# Tuning a minibinder against KefF

A phenylalanine sits in a loop of KefF, an ancillary protein of glutathione-regulated potassium efflux in *Escherichia coli* O157:H7. The site around it, mostly loops, is the target for an 84-residue helical minibinder.

Target sequence: MILIIYAHPYPHHSHANKRMFEQARTLEGVEIRSLYQLYPDFNIDIAAEQEALSRADLIVWQHPMQWYSIPPLLKLWIDKVFSHGWAYGHGGTALHGKHLLWAVTTGGGESHFEIGAHPGFDVLSQPLQATAIYCGLNWLPPFAMHCTFICDDETLEGQARHYKQRLLEWQEAHHG

Starting binder: SPSPKRRENVRQQINMAKRLIGMAEPDDRREAERVLRALQRGGLSAEELKEAIRVIRRIAEKYHDQIPDFPGVMAVLDQVLADL

Computed backbone of the complex, before any changes:
């Protein structure tokens, strides 16, 4: 079972993330939770999110890059849902052995992150990776889609199909 | 004929204009559409291309709160302007 935590603050204006969402929803064994649709008031139902996570074998954080990081509702979701005694701390083993995929889009080019005055792309994943590892999750190599604001629709559609293929390959490797 | 770098820069500006058209209010949308048509027709001078990019930049700045990776998008515009 794959659980996608989808966090786009402006879903009506999404091009890349919407295509990724639509491709992923064609797969069996995929549940998608759209945080900005579920919680427009930022009032997260922790028990419901933890129940969904308990059913998942792969957790995906799917969002656009925002200020070199994640959207605020995804951060709040992590802060609230990954609670002491459930996700970490004494008795907090609910996430142990599950896999985590960071699925991020950037509006500009990958080269924006290669220049020394800007953080490298791999550096931007480190706080999320540290969080995942601390909670006993197996961190997978991230999925990144760059140039989403400057690429044509055919290219975005092709990249969204690669996202679906990445998810399908995980399912095939982890299901008999 | 334009250089490979200029052709790529023009293509990027065409796609950026299309994204802005999808989010802008009517007056700004009409301006982005005019720029899009000019870029698609081709044959712009360097100065005409600079002006088209400045319009795209101004609209992107106005709608900044709907562009999640704003720094990455602006870096593309700044680099293209610097190259001209």
């Amino acid at each position: 079972m794959i659980l996608i935590i989808y966090a786009h603050p402006y879903p009506h204006h999404s091009h890349a993330n919407k295509r990724m969402f639509e491709q992923a929803r064609t797969l069996e064994g995929v549940e998608i939770r759209s945080l900005y649709q579920l919680y427009p008031d930022f009032n997260i139902d922790i028990a419901a999110e933890q129940e969904a996570l308990s059913r998942a074998d792969l957790i995906v954080w799917q969002h656009p890059m925002q200020w070199y990081s994640i959207p605020p509702l995804l951060k709040l979701w992590i802060d609230k849902v990954f609670s002491h005694g459930w996700a970490y701390g004494h008795g907090g083993t609910a996430l142990h052995g599950k896999h985590l995929l960071w699925a991020v889009t950037t509006g500009g080019g990958e080269s924006h992150f290669e220049i020394g005055a800007h953080p490298g792309f791999d550096v931007l994943s480190q706080p999320l990776q540290a969080t995942a590892i601390y909670c006993g999750l197996n961190w997978l190599p991230p999925f990144a889609m760059h140039c989403t604001f400057i690429c044509d629709d055919e290219t975005l559609e092709g990249q969204a199909r690669h996202y679906k293929q990445r998810l399908l390959e995980w399912q095939e490797a982890h299901h008999g | 004929s334009p250089s490979p770098k200029r052709r790529e820069n023009v293509r990027q500006q065409i796609n950026m204009a299309k994204r802005l058209i999808g989010m802008a209010e009517p007056d700004d949308r009409r301006e982005a559409e005019r720029v899009l048509r000019a870029l698609q027709r081709g044959g712009l001078s360097a100065e005409e291309l600079k002006e088209a990019i400045r319009v795209i930049r101004r609209i992107a700045e106005k709608y900044h709160d709907q562009i999640p990776d704003f720094p990455g998008v602006m870096a593309v515009l700044d680099q293209v302007l610097a190259d001209l």

All structures and binding outcomes here are computed, not measured. Each round applies script-chosen mutations to the reference, the best design so far. Mutations arrive in groups, so explanations are inferences. Residues belong to the binder unless marked as KefF's or the target's.

## Round 1: Q12L/L20Y/Q66K

Q: Could Q12L/L20Y/Q66K give the binder a tighter hold?

A: No, the predicted hold is looser. In helix 1, Leu12 and Tyr20 still rest against KefF's Ile150 and Phe149, respectively. In helix 3, Lys66 touches target His13 but loses glutamine's hydrogen bond to it, a possible cost. The start remains the reference.

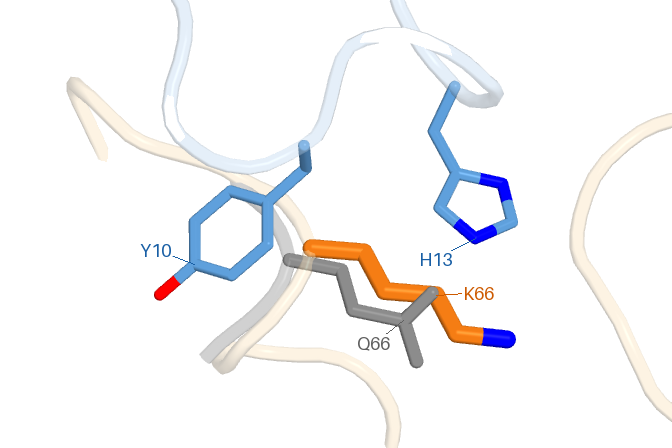
Q66K near target Tyr10 and His13, with the old side chain gray, the new one orange and target residues blue. These views use one predicted model apiece and draw its polar contacts as dashes; the text counts only contacts that most of the models share.

## Round 2: Q12R/G22D/M23I/H64K

Q: What's the binding outcome of Q12R/G22D/M23I/H64K?

A: A predicted reduction. Asp22 reaches KefF's His15, but Arg12 only grazes target Ile150, and Ile23 gives up most of methionine's contact with target His13 and Phe149. Thinner packing along helix 1 may be responsible.

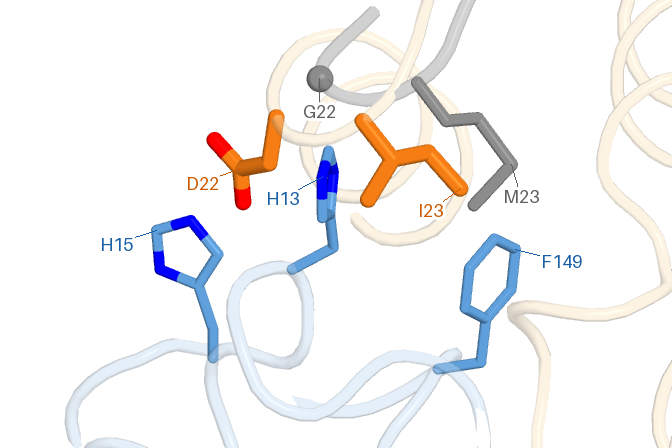
M23I and G22D beside target His13, His15 and Phe149.

## Round 3: N15W/R19L/P71M/V76T

Q: Would one expect N15W/R19L/P71M/V76T to bind less well than the reference?

A: Yes, far weaker binding is expected, and the binder has no reliable placement. Previously, Asn15 and Arg19 hydrogen-bonded to KefF's backbone at Ile150 and Cys151, and Arg19 formed a salt bridge with target Asp153. Leucine can do neither job, and tryptophan may be too bulky.

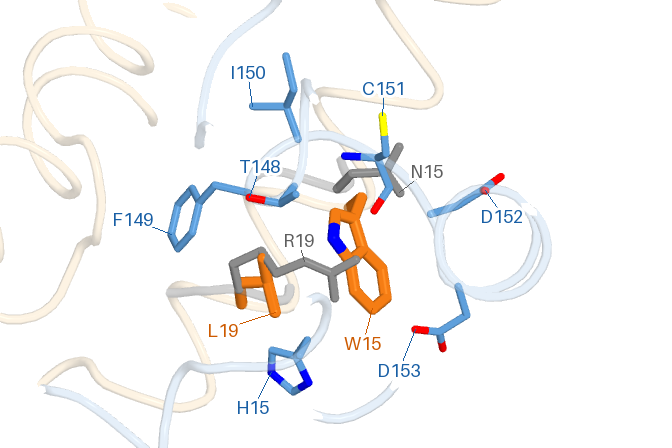
N15W and R19L beside target Ile150, Cys151 and Asp153.

## Round 4: M23I/L44A/P68D

Q: Could M23I/L44A/P68D tighten the hold?

A: Yes, the modelled hold is tighter, making this the new reference. Loop residue Pro68 touched only KefF's Pro64. Asp68 adds packing against target Thr105 and Thr106, a hydrogen bond to that Thr105, and a backbone-to-backbone hydrogen bond with target Gly107. Proline lacks a backbone NH, so its removal may matter more than the added charge.

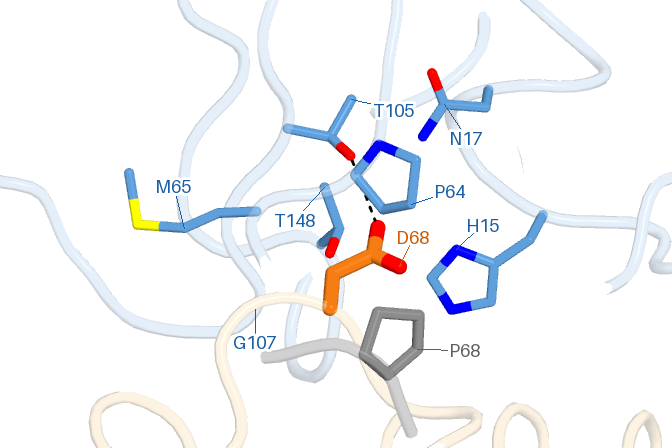
P68D among target Pro64, Thr105 and Gly107.

## Round 5: M16L/D69T/V73L

Q: What does M16L/D69T/V73L do to binding?

A: A large reduction is predicted, with no trustworthy pose. Met16 and Val73 both lay against KefF's Phe149, while Asp69 bonded to the target backbone at Met65 and Gly108. The leucines preserve hydrophobicity, but their shapes may fit poorly.

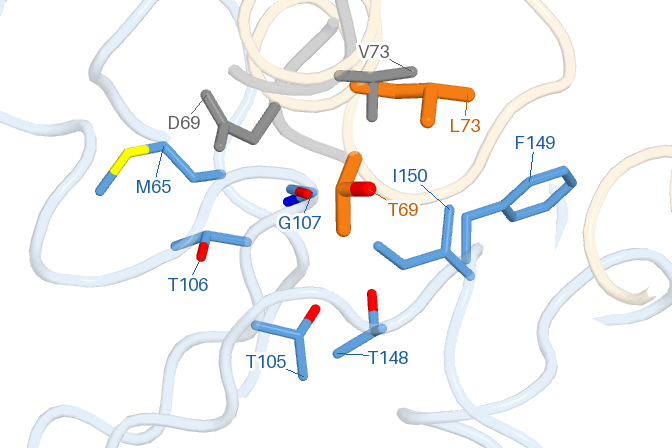
D69T and V73L near target Met65, Gly107 and Phe149.

## Round 6: D27E/F70L/V76I

Q: Should we anticipate weaker binding from D27E/F70L/V76I?

A: Probably, though the prediction is uncertain. In helix 4, Ile76 keeps valine's contacts with KefF's Gly108 and Ile150; the other two positions have no lasting contact. Elsewhere, Leu77 gains target Phe149 while Ile67 loses it, suggesting subtle repacking. The reference stands.

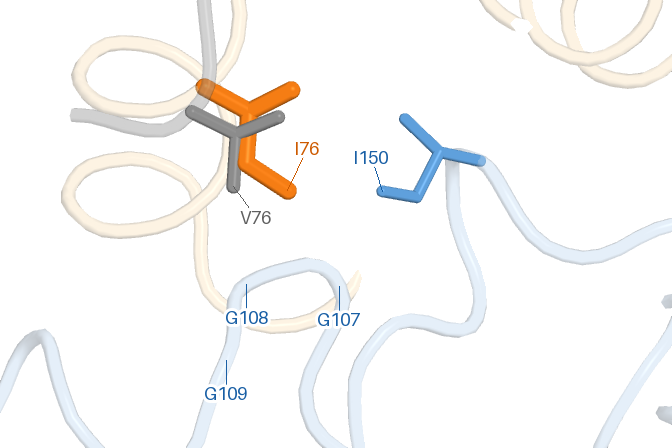
V76I beside target Gly108 and Ile150.

## Round 7: Q12W/M16Y/A60M/D68H

Q: Could Q12W/M16Y/A60M/D68H strengthen the grip?

A: No, the predicted grip is much looser and the binder's position uncertain. Larger side chains replace three residues near KefF's Phe149 and Ile150, as well as the hydrogen-bonded Asp68. Crowding is a plausible cause.

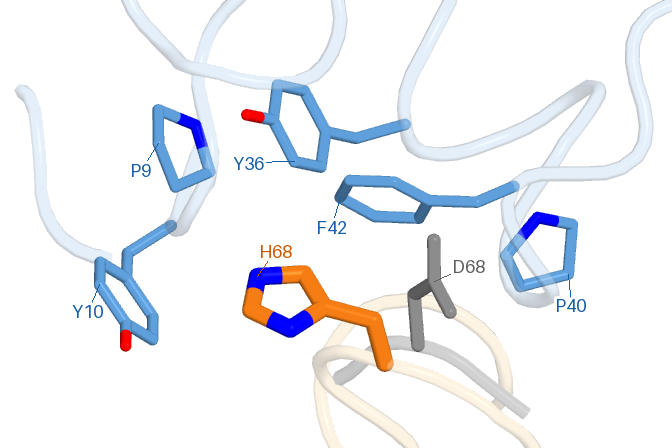
D68H, with the old binder laid onto the new pose, near target Pro9, Tyr10 and Tyr36.

## Round 8: P2L/A32L/P71E/A75D

Q: What's the outcome of P2L/A32L/P71E/A75D?

A: A drop in computed binding. In helix 4, Glu71 hydrogen-bonds to KefF's Trp67, and Asp75 to its His112 and His118. However, proline's packing against target Tyr68 disappears, as does Asp68's bond to target Thr105. The new bonds may not repay the cost of stripping water from two carboxylates.

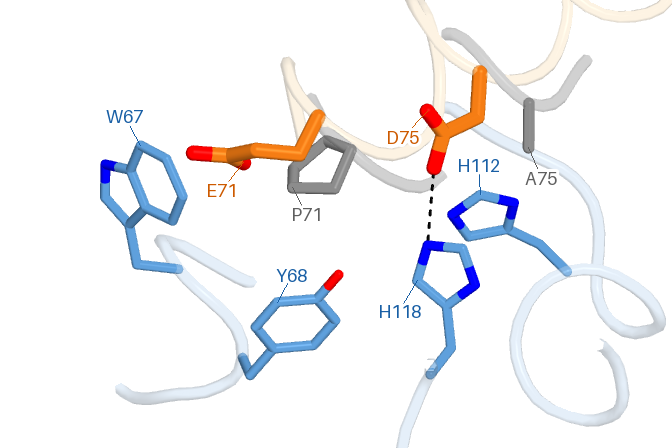
P71E and A75D with target Trp67, Tyr68, His112 and His118.

## Round 9: I23M/D68A/D69N

Q: Would one expect I23M/D68A/D69N to bind less well?

A: No, better binding is expected, and all three mutations carry forward. Met23 regains its packing against KefF's His13. Ala68 loses target Thr105 but keeps the backbone bond to target Gly107, so that bond needs no aspartate. Asn69 stays paired with the backbone of target Met65 and moves its other hydrogen bond from KefF's Gly108 to its Tyr68 backbone. Neutral residues may be easier to bury here.

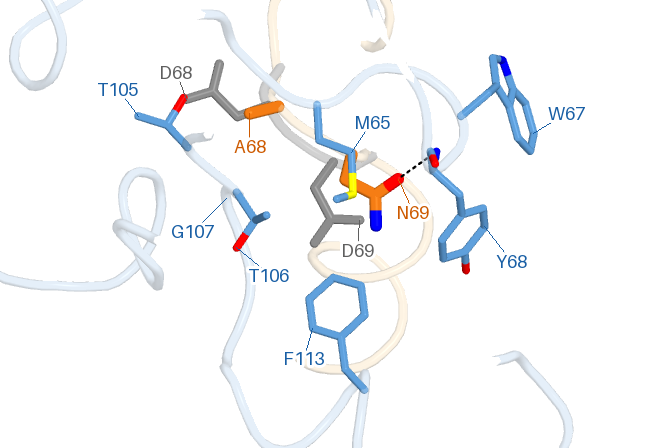
D68A and D69N among target Met65, Tyr68 and Gly107.

## Round 10: R11K/N69D/P71L

Q: Could R11K/N69D/P71L give a tighter hold?

A: No, a looser one is predicted. Asp69 keeps the backbone bond with KefF's Met65 but loses asparagine's packing and hydrogen bond to target Tyr68. Leu71 retains proline's aromatic partners and Lys11 makes no steady contact, leaving position 69 the likelier cause.

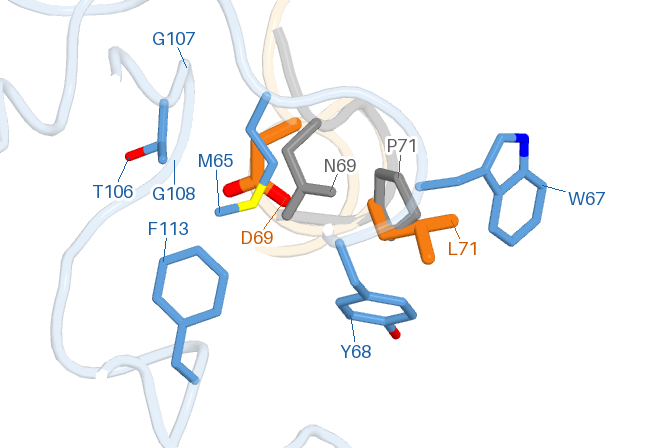
N69D and P71L near target Met65, Trp67 and Tyr68.

## Round 11: R19N/G22Q/G72Y

Q: How does binding respond to R19N/G22Q/G72Y?

A: With a large predicted reduction. Where glycine hardly reached KefF, Tyr72 packs and hydrogen-bonds with its Gly109, His112 and Phe113. Gln22 also bonds to target His15. But the short, neutral Asn19 forfeits the salt bridge to target Asp153 and the bonds to target Thr148 and Cys151, which may outweigh those gains.

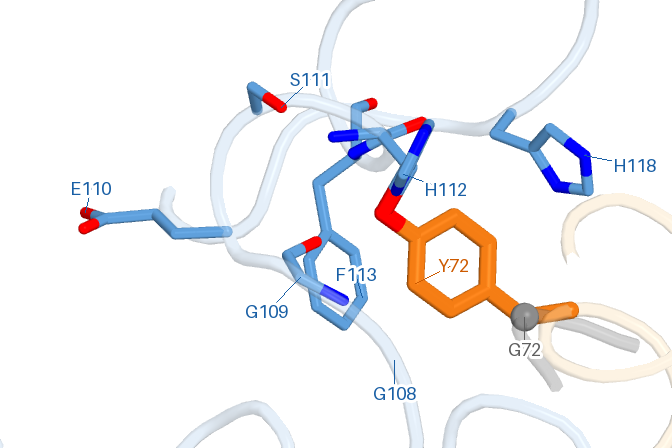
G72Y among target Gly109, His112 and Phe113.

## Round 12: Q13L/E47A/D65A/L81D

Q: Should we anticipate weaker binding from Q13L/E47A/D65A/L81D?

A: No, slightly better binding is anticipated, and this becomes the reference. Only position 65, in helix 3, touches KefF: alanine still leans on target Tyr10, without aspartate's hydrogen bond. The contacts don't explain the gain.

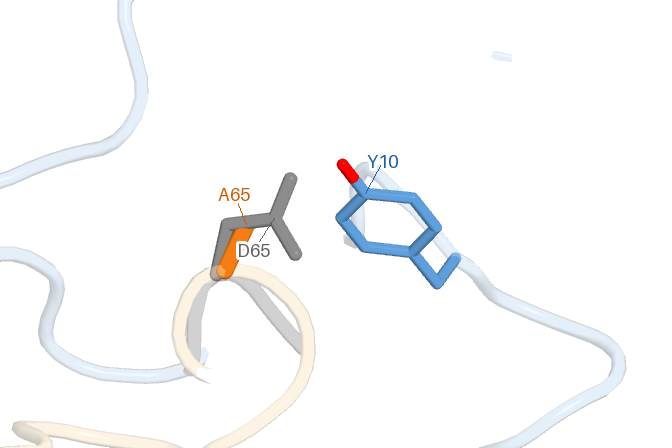
D65A beside target Tyr10.

## Round 13: R11H/R19Y/G72Y/V73F

Q: Could R11H/R19Y/G72Y/V73F tighten the grip?

A: No, the modelled grip is far looser, with no dependable pose. Losing Arg11 and Arg19 removes salt bridges to KefF's Asp152 and Asp153. Rings at 72 and 73 may also crowd the target loop around Gly107.

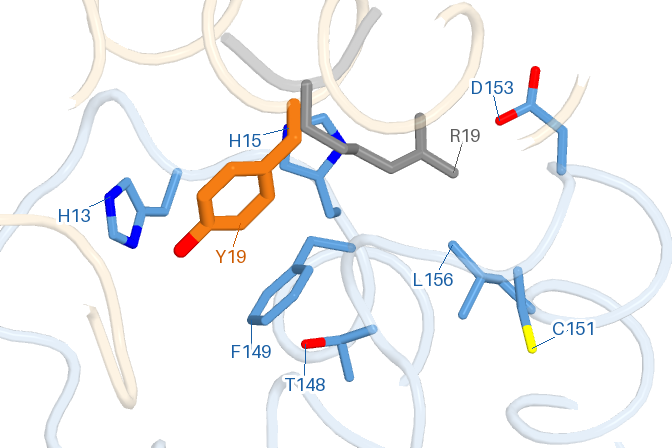
R19Y near target Phe149, Cys151 and Asp153.

## Round 14: A65L/A68L/N69W/G72T

Q: What's the binding outcome of A65L/A68L/N69W/G72T?

A: A steep predicted reduction, and no convincing complex emerges. All four side chains grow. Ala68 and Asn69 had paired their backbones with KefF's Gly107 and Met65, a close approach that leucine and tryptophan could obstruct.

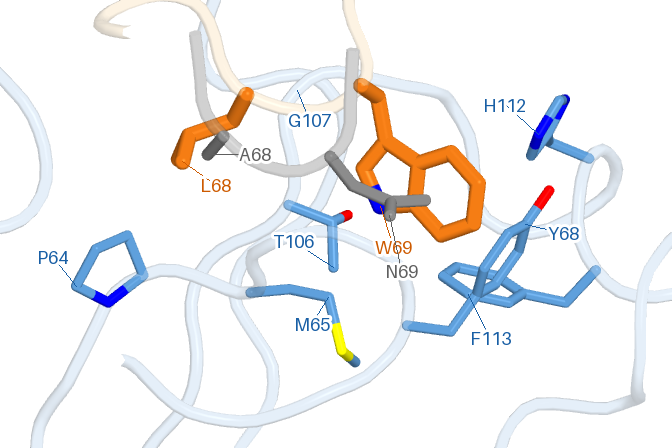
N69W and A68L among target Pro64, Met65 and Gly107.

## Round 15: S1H/N9D/V80Q

Q: Would one expect S1H/N9D/V80Q to bind less well?

A: No, a slight improvement is expected, and the mutations are kept. None of these positions touches KefF consistently, before or after. Gln12 settles against target Ile150, but the contacts don't reveal why.

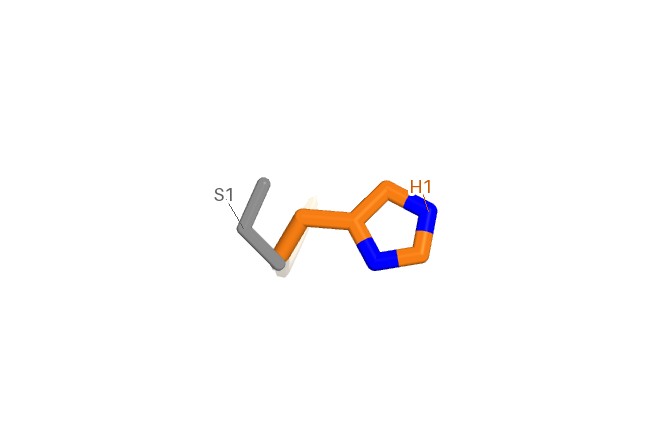
S1H, with no target residue close enough to draw.

## Round 16: A38E/A68G/N69D

Q: Could A38E/A68G/N69D give a firmer hold?

A: No, the predicted hold loosens. Gly68 keeps the backbone bond with KefF's Gly107 but, lacking alanine's methyl group, stops packing against target Pro64 and Thr106. Asp69 bonds to target Gly107 and Gly108 while again abandoning target Tyr68. Either loss could contribute.

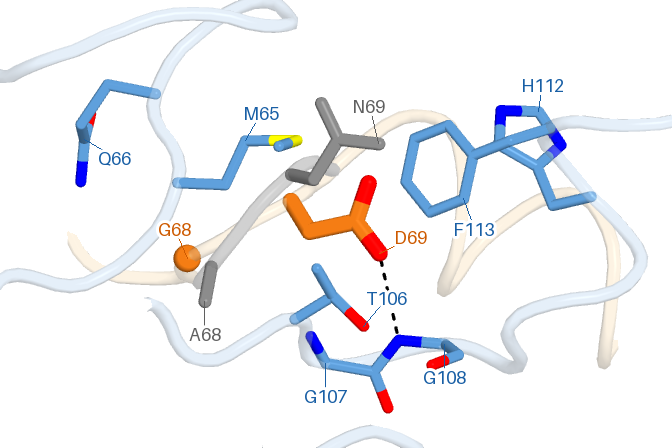
N69D and A68G near target Met65, Thr106 and Gly107.

## What KefF wants from a binder

The best design comes from round 15, and its predicted binding is far better than the start's, with a confidently modelled interface. It carries S1H/N9D/Q13L/L44A/E47A/D65A/P68A/D69N/V80Q/L81D.

Final binder: HPSPKRREDVRQLINMAKRLIGMAEPDDRREAERVLRALQRGGASAAELKEAIRVIRRIAEKYHAQIANFPGVMAVLDQQDADL

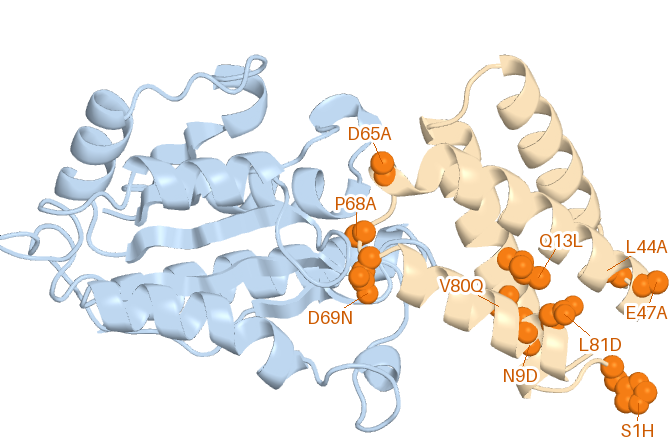
The final complex, with KefF pale blue, the binder pale orange and side chains that differ from the start as orange spheres.

The predictions favor hydrophobic cover for KefF's Phe149 and Ile150, supplied by Met16, Leu20, Ile67, Val73 and Val76. Alongside it, they favor polar anchors: Asn15 bonding to the target backbone, and the long, positive Arg19 reaching both backbone and target Asp153. Every variant replacing Arg19 fares far worse, though each has other mutations too.

In the binder's loop, the preferred pair is compact and neutral. Ala68 and Asn69 pair with KefF's backbone at Gly107 and Met65, and Asn69 also bonds to target Tyr68. Just beyond, Pro71 rests against target Trp67 and Tyr68.

The predictions argue against combinations that add bulk at 68 and 69 or around target Phe149, or that return aspartate to 69. Extra contacts near target His112 do not improve modelled binding when established ones are lost along the way.